# Side-chain changes in a nanobody designed against a thiamine-binding protein

The target is a thiamine-binding protein from Tomitella. The site addressed by the binder, a nanobody (VHH), spans two helical segments, adjoining loops and the end of a strand.

Target sequence: MLFAFSVAPTVSAAEDGSVSEAVAAAIQVVRASGIPHRTDSMFTTLEGEWDECMAVVKRACEVVGEHSPRVSLVLKADLRPGRTGELDGKVERVERLLG

Starting binder sequence: QVQLVESGGGLVQAGGSLRLSCAASGFTVDDYAMAWFRRAPGKEREFVAAIYPVEDLTFYTDSVKGRFTISRDHAKNTVSLQMNSLRPEDTAVYYCAARELTHTGFTEERFAYWGQGTRVTVSA

Modelled complex:
């Protein structure tokens, strides 16, 4: 299964540095978990089972919430059982179609 | 050589508490997802709880949520299961297990290393 998510503070008056620090803290949660992942400029994508990946997403939201009273989460999931190695393969297929 | 050794099992009345401990050797508990499984008489071994190396990243089967707490002691290289408000249906042999972080899932075939188990009996 793939879980692509982006988490950010929703406070419009927040300083640019504060927003970057909150997002960096969320990425560190993902890195420290050891779960297979890829991070790009917009999304962090996890590969794994529902309970473990969603717990990491939840923890990332909690960490951003330490920097802001409101948190925005965007999550897309590809719930295709028995598939692995999709982190890079999905991006490569889309790039080939676009290119 | 990897070993997992469980301790702390025993007989306890319903509503009571026990603390299980799992001592690991041959690896550090900080590099694995550590878990407890249990097998009740006549049943298959089932997942109970797991802890990742990340602080506070814990998982529980629904029947033990709020009653059991899994924890890790980095200095002693141990994992513990605090079992409170015990019920007769918690009676089982409890096993410590370790899984590499290269994949996910809490089915028993995912786990590479197993202890020999410690018996917990909860009397009505």
């Amino acid at each position: 299964m793939l879980f692509a998510f982006s988490v950010a503070p929703t406070v419009s008056a927040a300083e640019d540095g504060s927003v970057s620090e909150a997002v960096a803290a969320a990425i560190q949660v993902v890195r420290a978990s050891g779960i297979p992942h890829r991070t790009d400029s917009m999304f962090t994508t996890l590969e794994g089972e529902w309970d473990e990946c969603m717990a990491v997403v939840k923890r990332a939201c909690e960490v951003v919430g330490e920097h802001s009273p409101r948190v925005s989460l965007v999550l897309k999931a590809d719930l295709r059982p028995g598939r692995t190695g999709e982190l890079d393969g999905k991006v490569e297929r889309v790039e080939r179609l676009l290119g | 050589q990897v070993q997992l050794v469980e301790s702390g099992g025993g007989l306890v009345q319903a509503g009571g508490s026990l603390r299980l401990s799992c001592a690991a050797s041959g690896f550090t508990v900080d590099d694995y997802a550590m878990a407890w499984f249990r097998r009740a008489p006549g049943k298959e071994r089932e997942f109970v709880a797991a802890i990742y190396p990340v602080e506070d990243l814990t998982f529980y089967t629904d029947s033990v949520k709020g009653r059991f707490t899994i924890s890790r002691d980095h200095a002693k290289n141990t994992v513990s299961l605090q079992m409170n408000s015990l019920r007769p249906e918690d009676t089982a042999v409890y096993y410590c297990a370790a899984r590499e972080l290269t994949h996910t899932g809490f089915t028993e075939e995912r786990f590479a290393y197993w202890g020999q188990g410690t018996r917990v009996t909860v009397s009505a």

The site includes the target's Ala32 to Pro36 stretch, an acidic group formed by Glu49, Asp51 and Glu52, and a helix surface running from Ala55 to Arg59. Residues are numbered sequentially along each chain, without an antibody numbering scheme. All structures and binding effects described here are computed, and none is measured in the laboratory.

Each variant is made from, and compared with, the template: the best design so far, initially the starting binder. Changes carry forward only when a variant becomes the template.

## 1. F106K

Binder Phe106, in CDR3, rests against target Glu52. F106K is predicted to leave the nanobody a much weaker binder, and no reliable bound arrangement emerges. Although lysine could in principle pair with the glutamate, its charge apparently cannot make up for the broad packing surface of the ring.

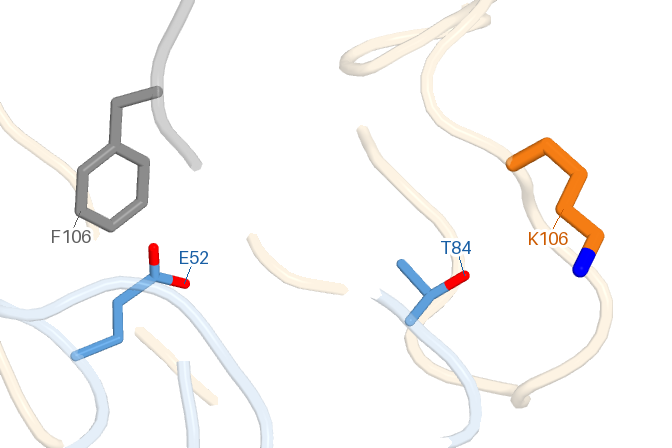
F106K is overlaid on the template's pose near target Glu52 and Thr84, with the old side chain gray, the new one orange and target residues blue. Each close-up shows one of several predicted models, with close polar atoms joined by dashes; the text follows the consensus of the predictions, so the two can differ.

## 2. L101I/G105H

In the binder's CDR3, Leu101 grazes target Ser33, Gly34 and Pro36, while the backbone of Gly105 hydrogen-bonds to target Glu52. In the presence of L101I/G105H, predicted binding appears greatly diminished, and the nanobody cannot be placed with confidence. Histidine may crowd a backbone that needs to approach the glutamate closely, but the two changes are not separated.

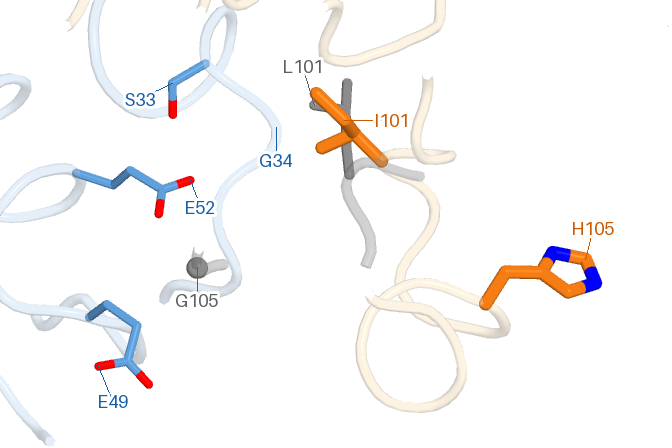
L101I/G105H is overlaid on the template's pose beside target Ser33, Gly34, Glu49 and Glu52.

## 3. F106M

F106M replaces the binder ring lying against target Glu52 with a flexible, nonpolar chain. If this change goes ahead, the template is expected to be by far the better binder. The variant has no dependable pose, suggesting that hydrophobicity alone is insufficient here and that the ring's size or rigidity matters.

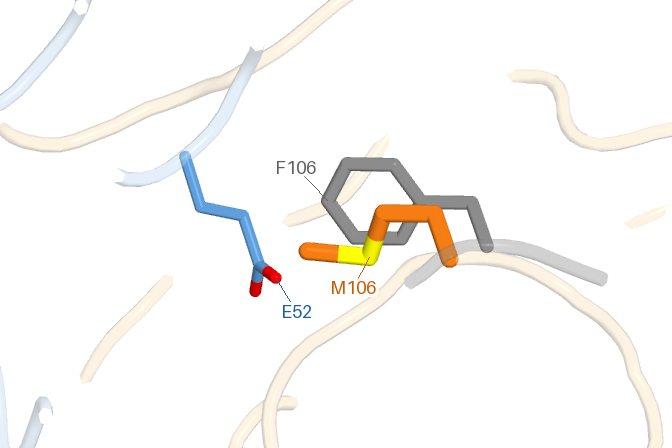
F106M is shown with target Glu52.

## 4. Y52V

Binder Tyr52, in CDR2, lies against target Ser33, Ile35 and Glu52 and hydrogen-bonds to that glutamate. In this binder, Y52V reduces predicted binding, and the new contacts cannot be assigned reliably. Valine is probably too short to span this surface, and its side chain cannot donate a hydrogen bond.

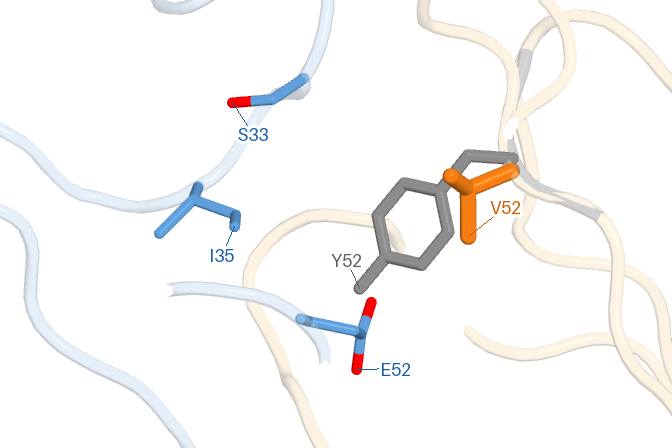
Y52V is shown with target Ser33, Ile35 and Glu52.

## 5. Y52T/T104N

This variant changes both binder Tyr52, a hydrogen-bond partner of target Glu52, and Thr104 in CDR3. The threonine nestles among target Ile35, Gly48, Glu49 and Glu52 and hydrogen-bonds to the Glu49 backbone. Where Y52T/T104N is made, computed affinity falls steeply, with no credible complex. Lost reach at binder position 52, a poorer fit of the amide at 104, or both could be responsible.

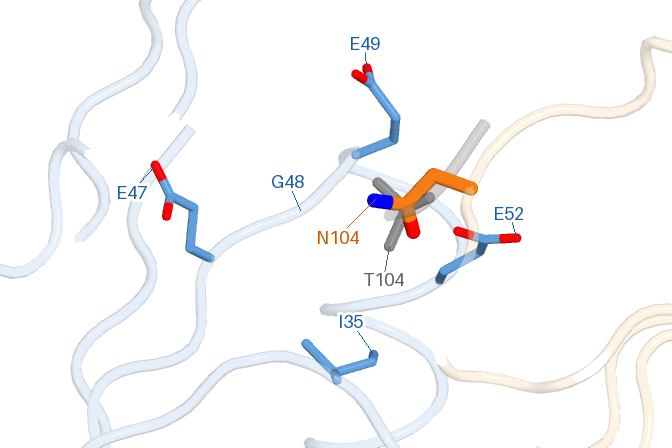
T104N is shown among target Ile35, Glu47, Gly48, Glu49 and Glu52.

## 6. F59I

Binder Phe59, in CDR2, covers Asp51, Glu52 and Ala55 on a target helix. F59I yields a much weaker predicted binder whose position on the target is uncertain. Isoleucine remains nonpolar, but its compact, branched shape probably cannot cover the helix as the flat ring does.

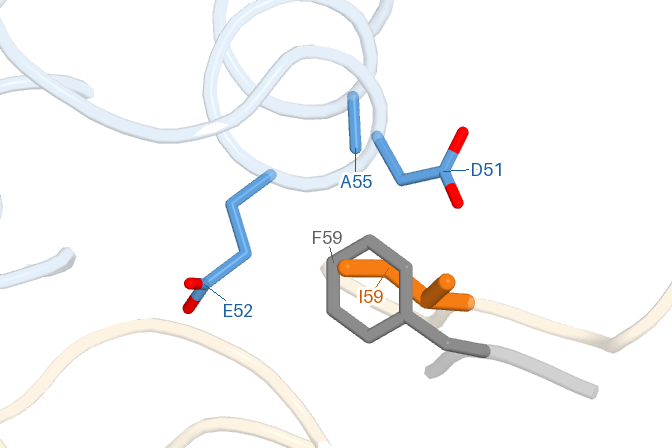
F59I is shown with target Asp51, Glu52 and Ala55.

## 7. F106N

F106N puts a small polar amide in place of the binder ring that meets target Glu52. With it present, modelled binding appears sharply diminished, and no trustworthy pose is obtained. Together with lysine and methionine, this result points to a need for aromatic packing that a potential hydrogen bond does not satisfy.

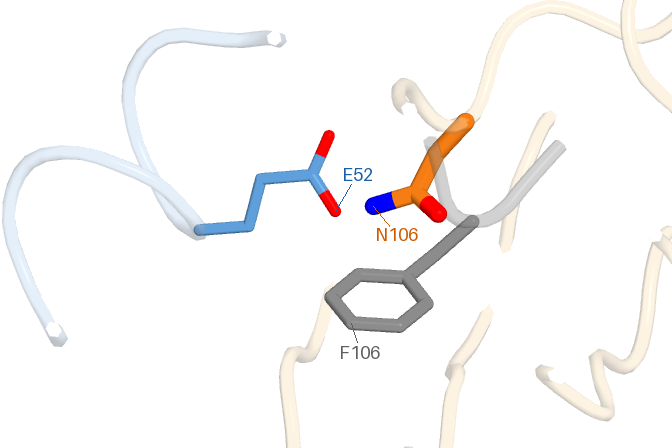
F106N is shown beside target Glu52.

## 8. Y52F/L57I

Y52F removes the binder hydroxyl available to bond with target Glu52, and L57I moves the branch point of a CDR2 side chain touching target Ala55. If both go ahead, the template is predicted to remain much the better binder. The variant's contacts are unresolved. Loss of the hydrogen bond is a plausible cause, but so is the altered shape at binder position 57.

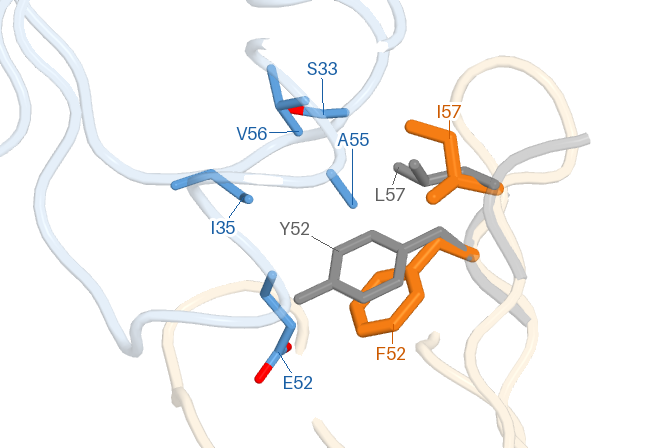
Y52F/L57I is overlaid on the template's pose near target Ser33, Ile35, Glu52, Ala55 and Val56.

## 9. V29F

Binder Val29, in CDR1, makes no persistent contact with the target. V29F boosts predicted binding, and this variant becomes the template.

The phenylalanine also lacks a steady target partner. Elsewhere, binder Glu55 gains a salt bridge to target Arg59, while binder Tyr52 and Leu57 lose their packing against target Ile35 and Ala55, respectively. Direct contacts at the changed position do not explain the gain; the larger side chain may reposition the binding loops from within the nanobody.

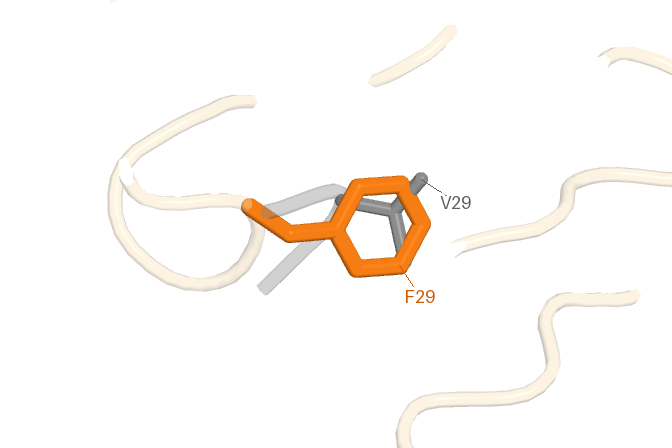
V29F is shown with no target residue near enough to be drawn.

## 10. G105D/F106L

Binder Gly105 and Phe106 both engage target Glu52, through a backbone hydrogen bond and packing, respectively. Where G105D/F106L is made, predicted affinity drops sharply and the binding mode becomes uncertain. Aspartate would bring negative charge to an acidic patch, and leucine removes the ring, so either could contribute.

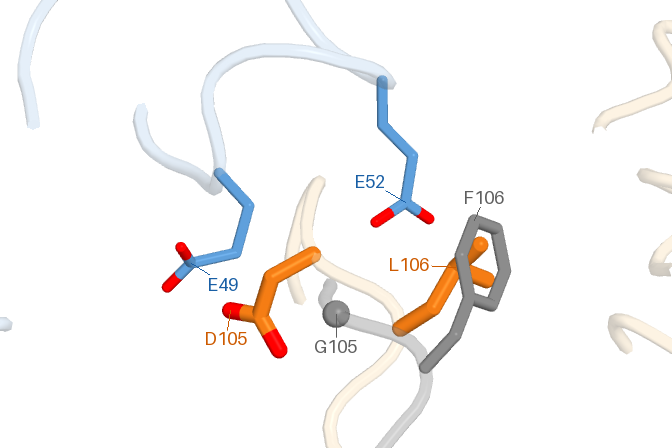
G105D/F106L is overlaid on the template's pose beside target Glu49 and Glu52.

## 11. L57V

In the current template, binder Leu57 only brushes target Ala55 and Val56. L57V is predicted to leave a far weaker binder, without a well-defined pose. Such light contacts do not explain so large a loss. Leucine's reach may matter, or the position may tolerate branching near the backbone poorly, a feature valine shares with the isoleucine of variant 8.

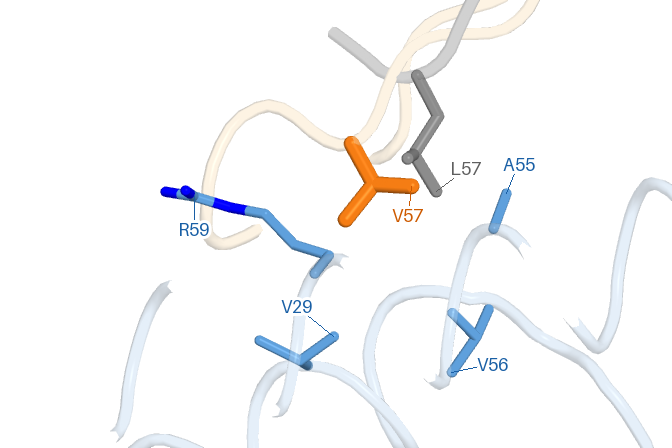
L57V is shown with target Val29, Ala55, Val56 and Arg59.

## 12. T102V

Binder Thr102, in CDR3, lightly contacts target Gly34 and Pro36. In the presence of T102V, computed binding appears essentially unaffected, so the template keeps threonine. Valine makes the same light contacts, while packing against target Ile35 passes from binder Thr104 to Tyr52. The hydroxyl at position 102 seems dispensable when size and shape are conserved.

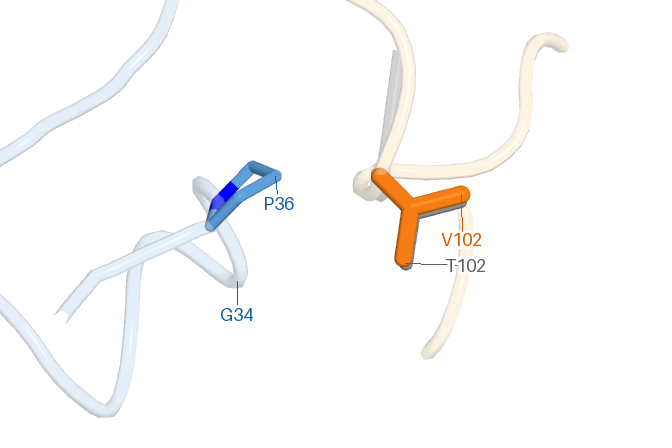
T102V is shown with target Gly34 and Pro36.

## 13. Y52R

Binder Tyr52 now lies against target Ser33 and Glu52, retaining its hydrogen bond to the latter. If Y52R goes ahead, the template is predicted to be outperformed as a binder, and the variant takes its place.

Binder Arg52 forms a salt bridge with target Glu52, hydrogen-bonds to the target's Ser33 backbone and lies along its Ile35 and Glu52. Binder Leu57 also regains packing against target Ala55. Arginine likely suits this spot because it combines length, several hydrogen-bond donors and a complementary charge.

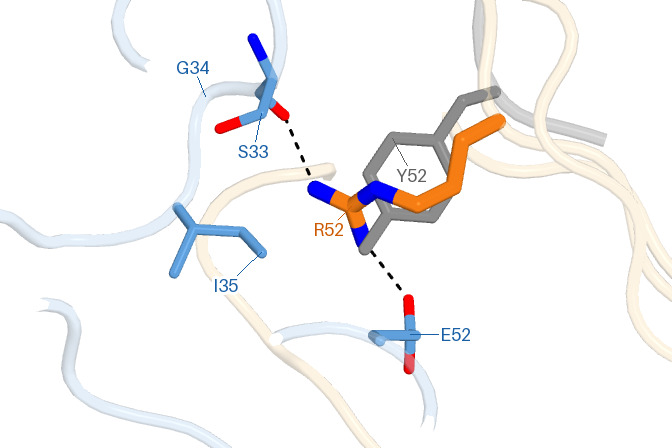
Y52R is shown with target Ser33, Gly34, Ile35 and Glu52.

## 14. R52F/T104S

R52F removes the binder's polar links to target Ser33 and Glu52, while T104S trims a methyl group from the residue seated among target Ile35, Gly48, Glu49 and Glu52. Together they greatly reduce predicted binding, leaving no reliable complex. Phenylalanine cannot form the salt bridge and serine may fit more loosely, but their shares of the loss are unknown.

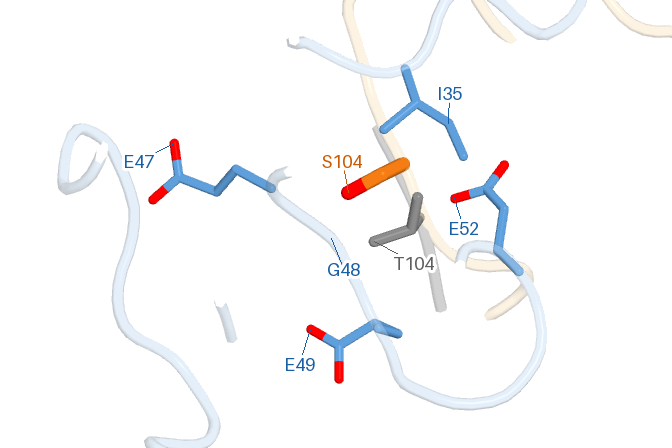
T104S is shown among target Ile35, Glu47, Gly48, Glu49 and Glu52.

## 15. T102I

T102I enlarges the binder residue that skims target Gly34 and Pro36. Where it is made, predicted affinity slips. Isoleucine sits more fully against target Pro36, so the added contact does not account for the decline. Since valine is tolerated, the extra bulk may strain the loop's fit.

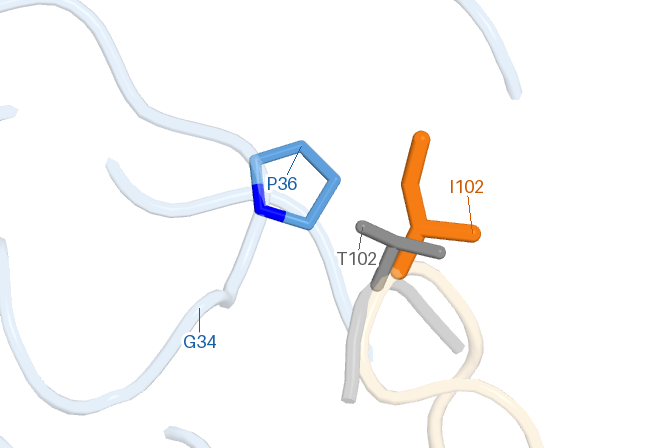
T102I is shown beside target Gly34 and Pro36.

## 16. R99K/H103V

In the binder's CDR3, Arg99 forms a salt bridge with target Glu52, and His103 makes marginal contact with the same residue. R99K/H103V leaves the nanobody a stronger predicted binder, and both changes enter the template.

Binder Lys99 preserves the salt bridge, Val103 remains marginal, and Thr102 now settles against target Pro36. A subtle adjustment of the loop may underlie the gain, which cannot be assigned to either change alone.

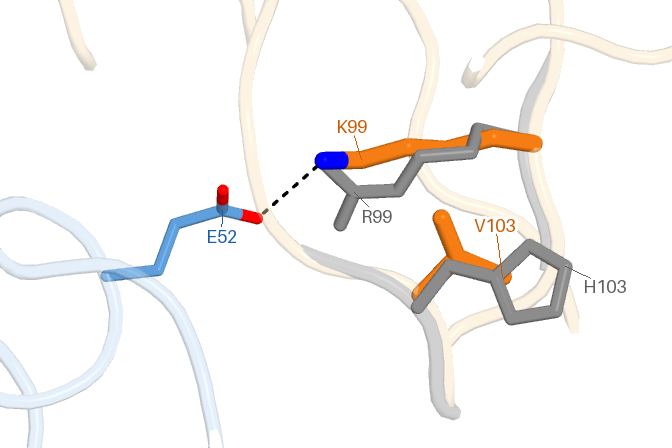
R99K/H103V is shown with target Glu52.

## 17. E55Q

Binder Glu55, in CDR2, lies against target Arg59 and forms a salt bridge with it. With E55Q present, modelled binding appears about the same, and the template keeps glutamate. Glutamine maintains the packing and hydrogen-bonds to the arginine, suggesting that a neutral acceptor can stand in for the charge.

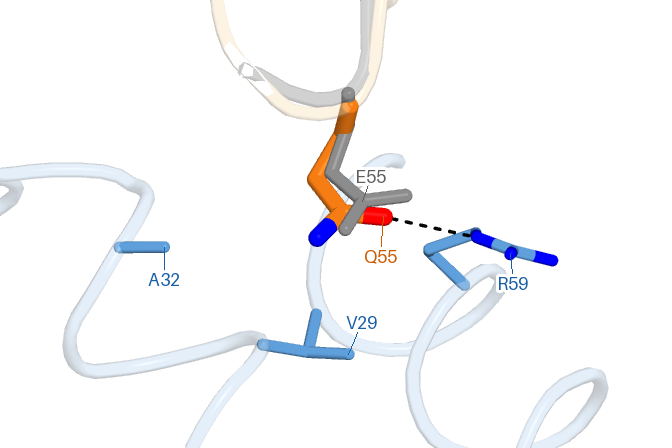
E55Q is shown with target Val29, Ala32 and Arg59.

## 18. E55R/T104H

E55R reverses the binder charge paired with target Arg59, and T104H puts a ring where threonine bonds to the target's Glu49 backbone. If both go ahead, the template is expected to be the better binder by a wide margin. No convincing pose results. Repulsion between the arginines and crowding by histidine are both plausible, and neither is isolated.

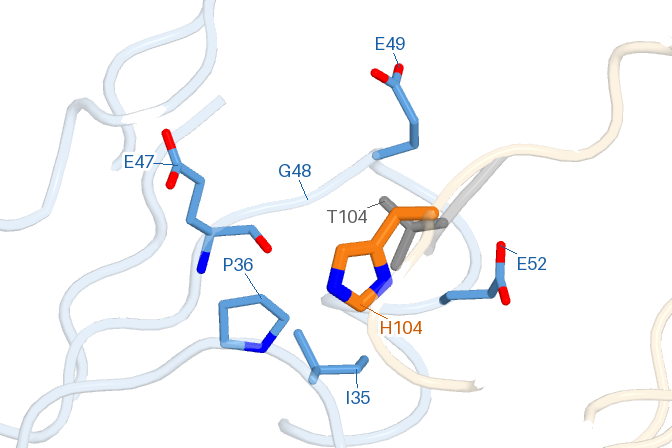
T104H is overlaid on the template's pose among target Ile35, Pro36, Glu47, Gly48, Glu49 and Glu52.

## The best design and what the target favors

The best design is variant 16, which carries V29F/Y52R/R99K/H103V relative to the start. It is predicted to bind far better than the starting nanobody, and its interface is modelled with moderate confidence.

Final binder sequence: QVQLVESGGGLVQAGGSLRLSCAASGFTFDDYAMAWFRRAPGKEREFVAAIRPVEDLTFYTDSVKGRFTISRDHAKNTVSLQMNSLRPEDTAVYYCAAKELTVTGFTEERFAYWGQGTRVTVSA

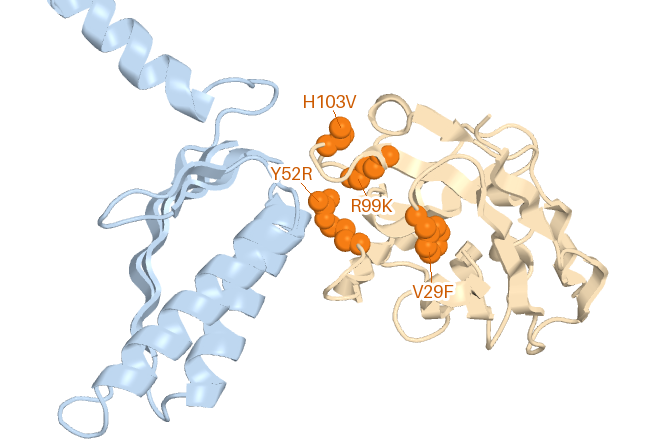
The whole final complex is shown with the target pale blue, the binder pale orange and side chains that differ from the start as orange spheres.

The predictions favor a binder organized around target Glu52, with positive charges at binder positions 52 and 99, a backbone hydrogen bond from Gly105, and aromatic packing from Phe59 and Phe106. Arginine is the best residue tried at binder position 52, where it also reaches the target's Ser33 backbone. Target Glu49 is held by a salt bridge from binder Arg110, which is never varied, and by a hydrogen bond from Thr104 to its backbone. Keeping binder Thr104 and Gly105 looks prudent, although both are changed only in combinations.

Around this core, the predictions favor leucine at binder position 57, glutamate or glutamine at 55 facing target Arg59, and a small threonine or valine at 102. Binder Phe29 appears to help indirectly, and Lys99 and Val103 are supported as a pair. The predictions argue against nonaromatic replacements at binder positions 59 and 106, shorter side chains at 52 and 57, and added bulk at 102. More tentatively, they also disfavor a negative charge at 105, beside the target's acidic patch, and a positive charge facing its Arg59.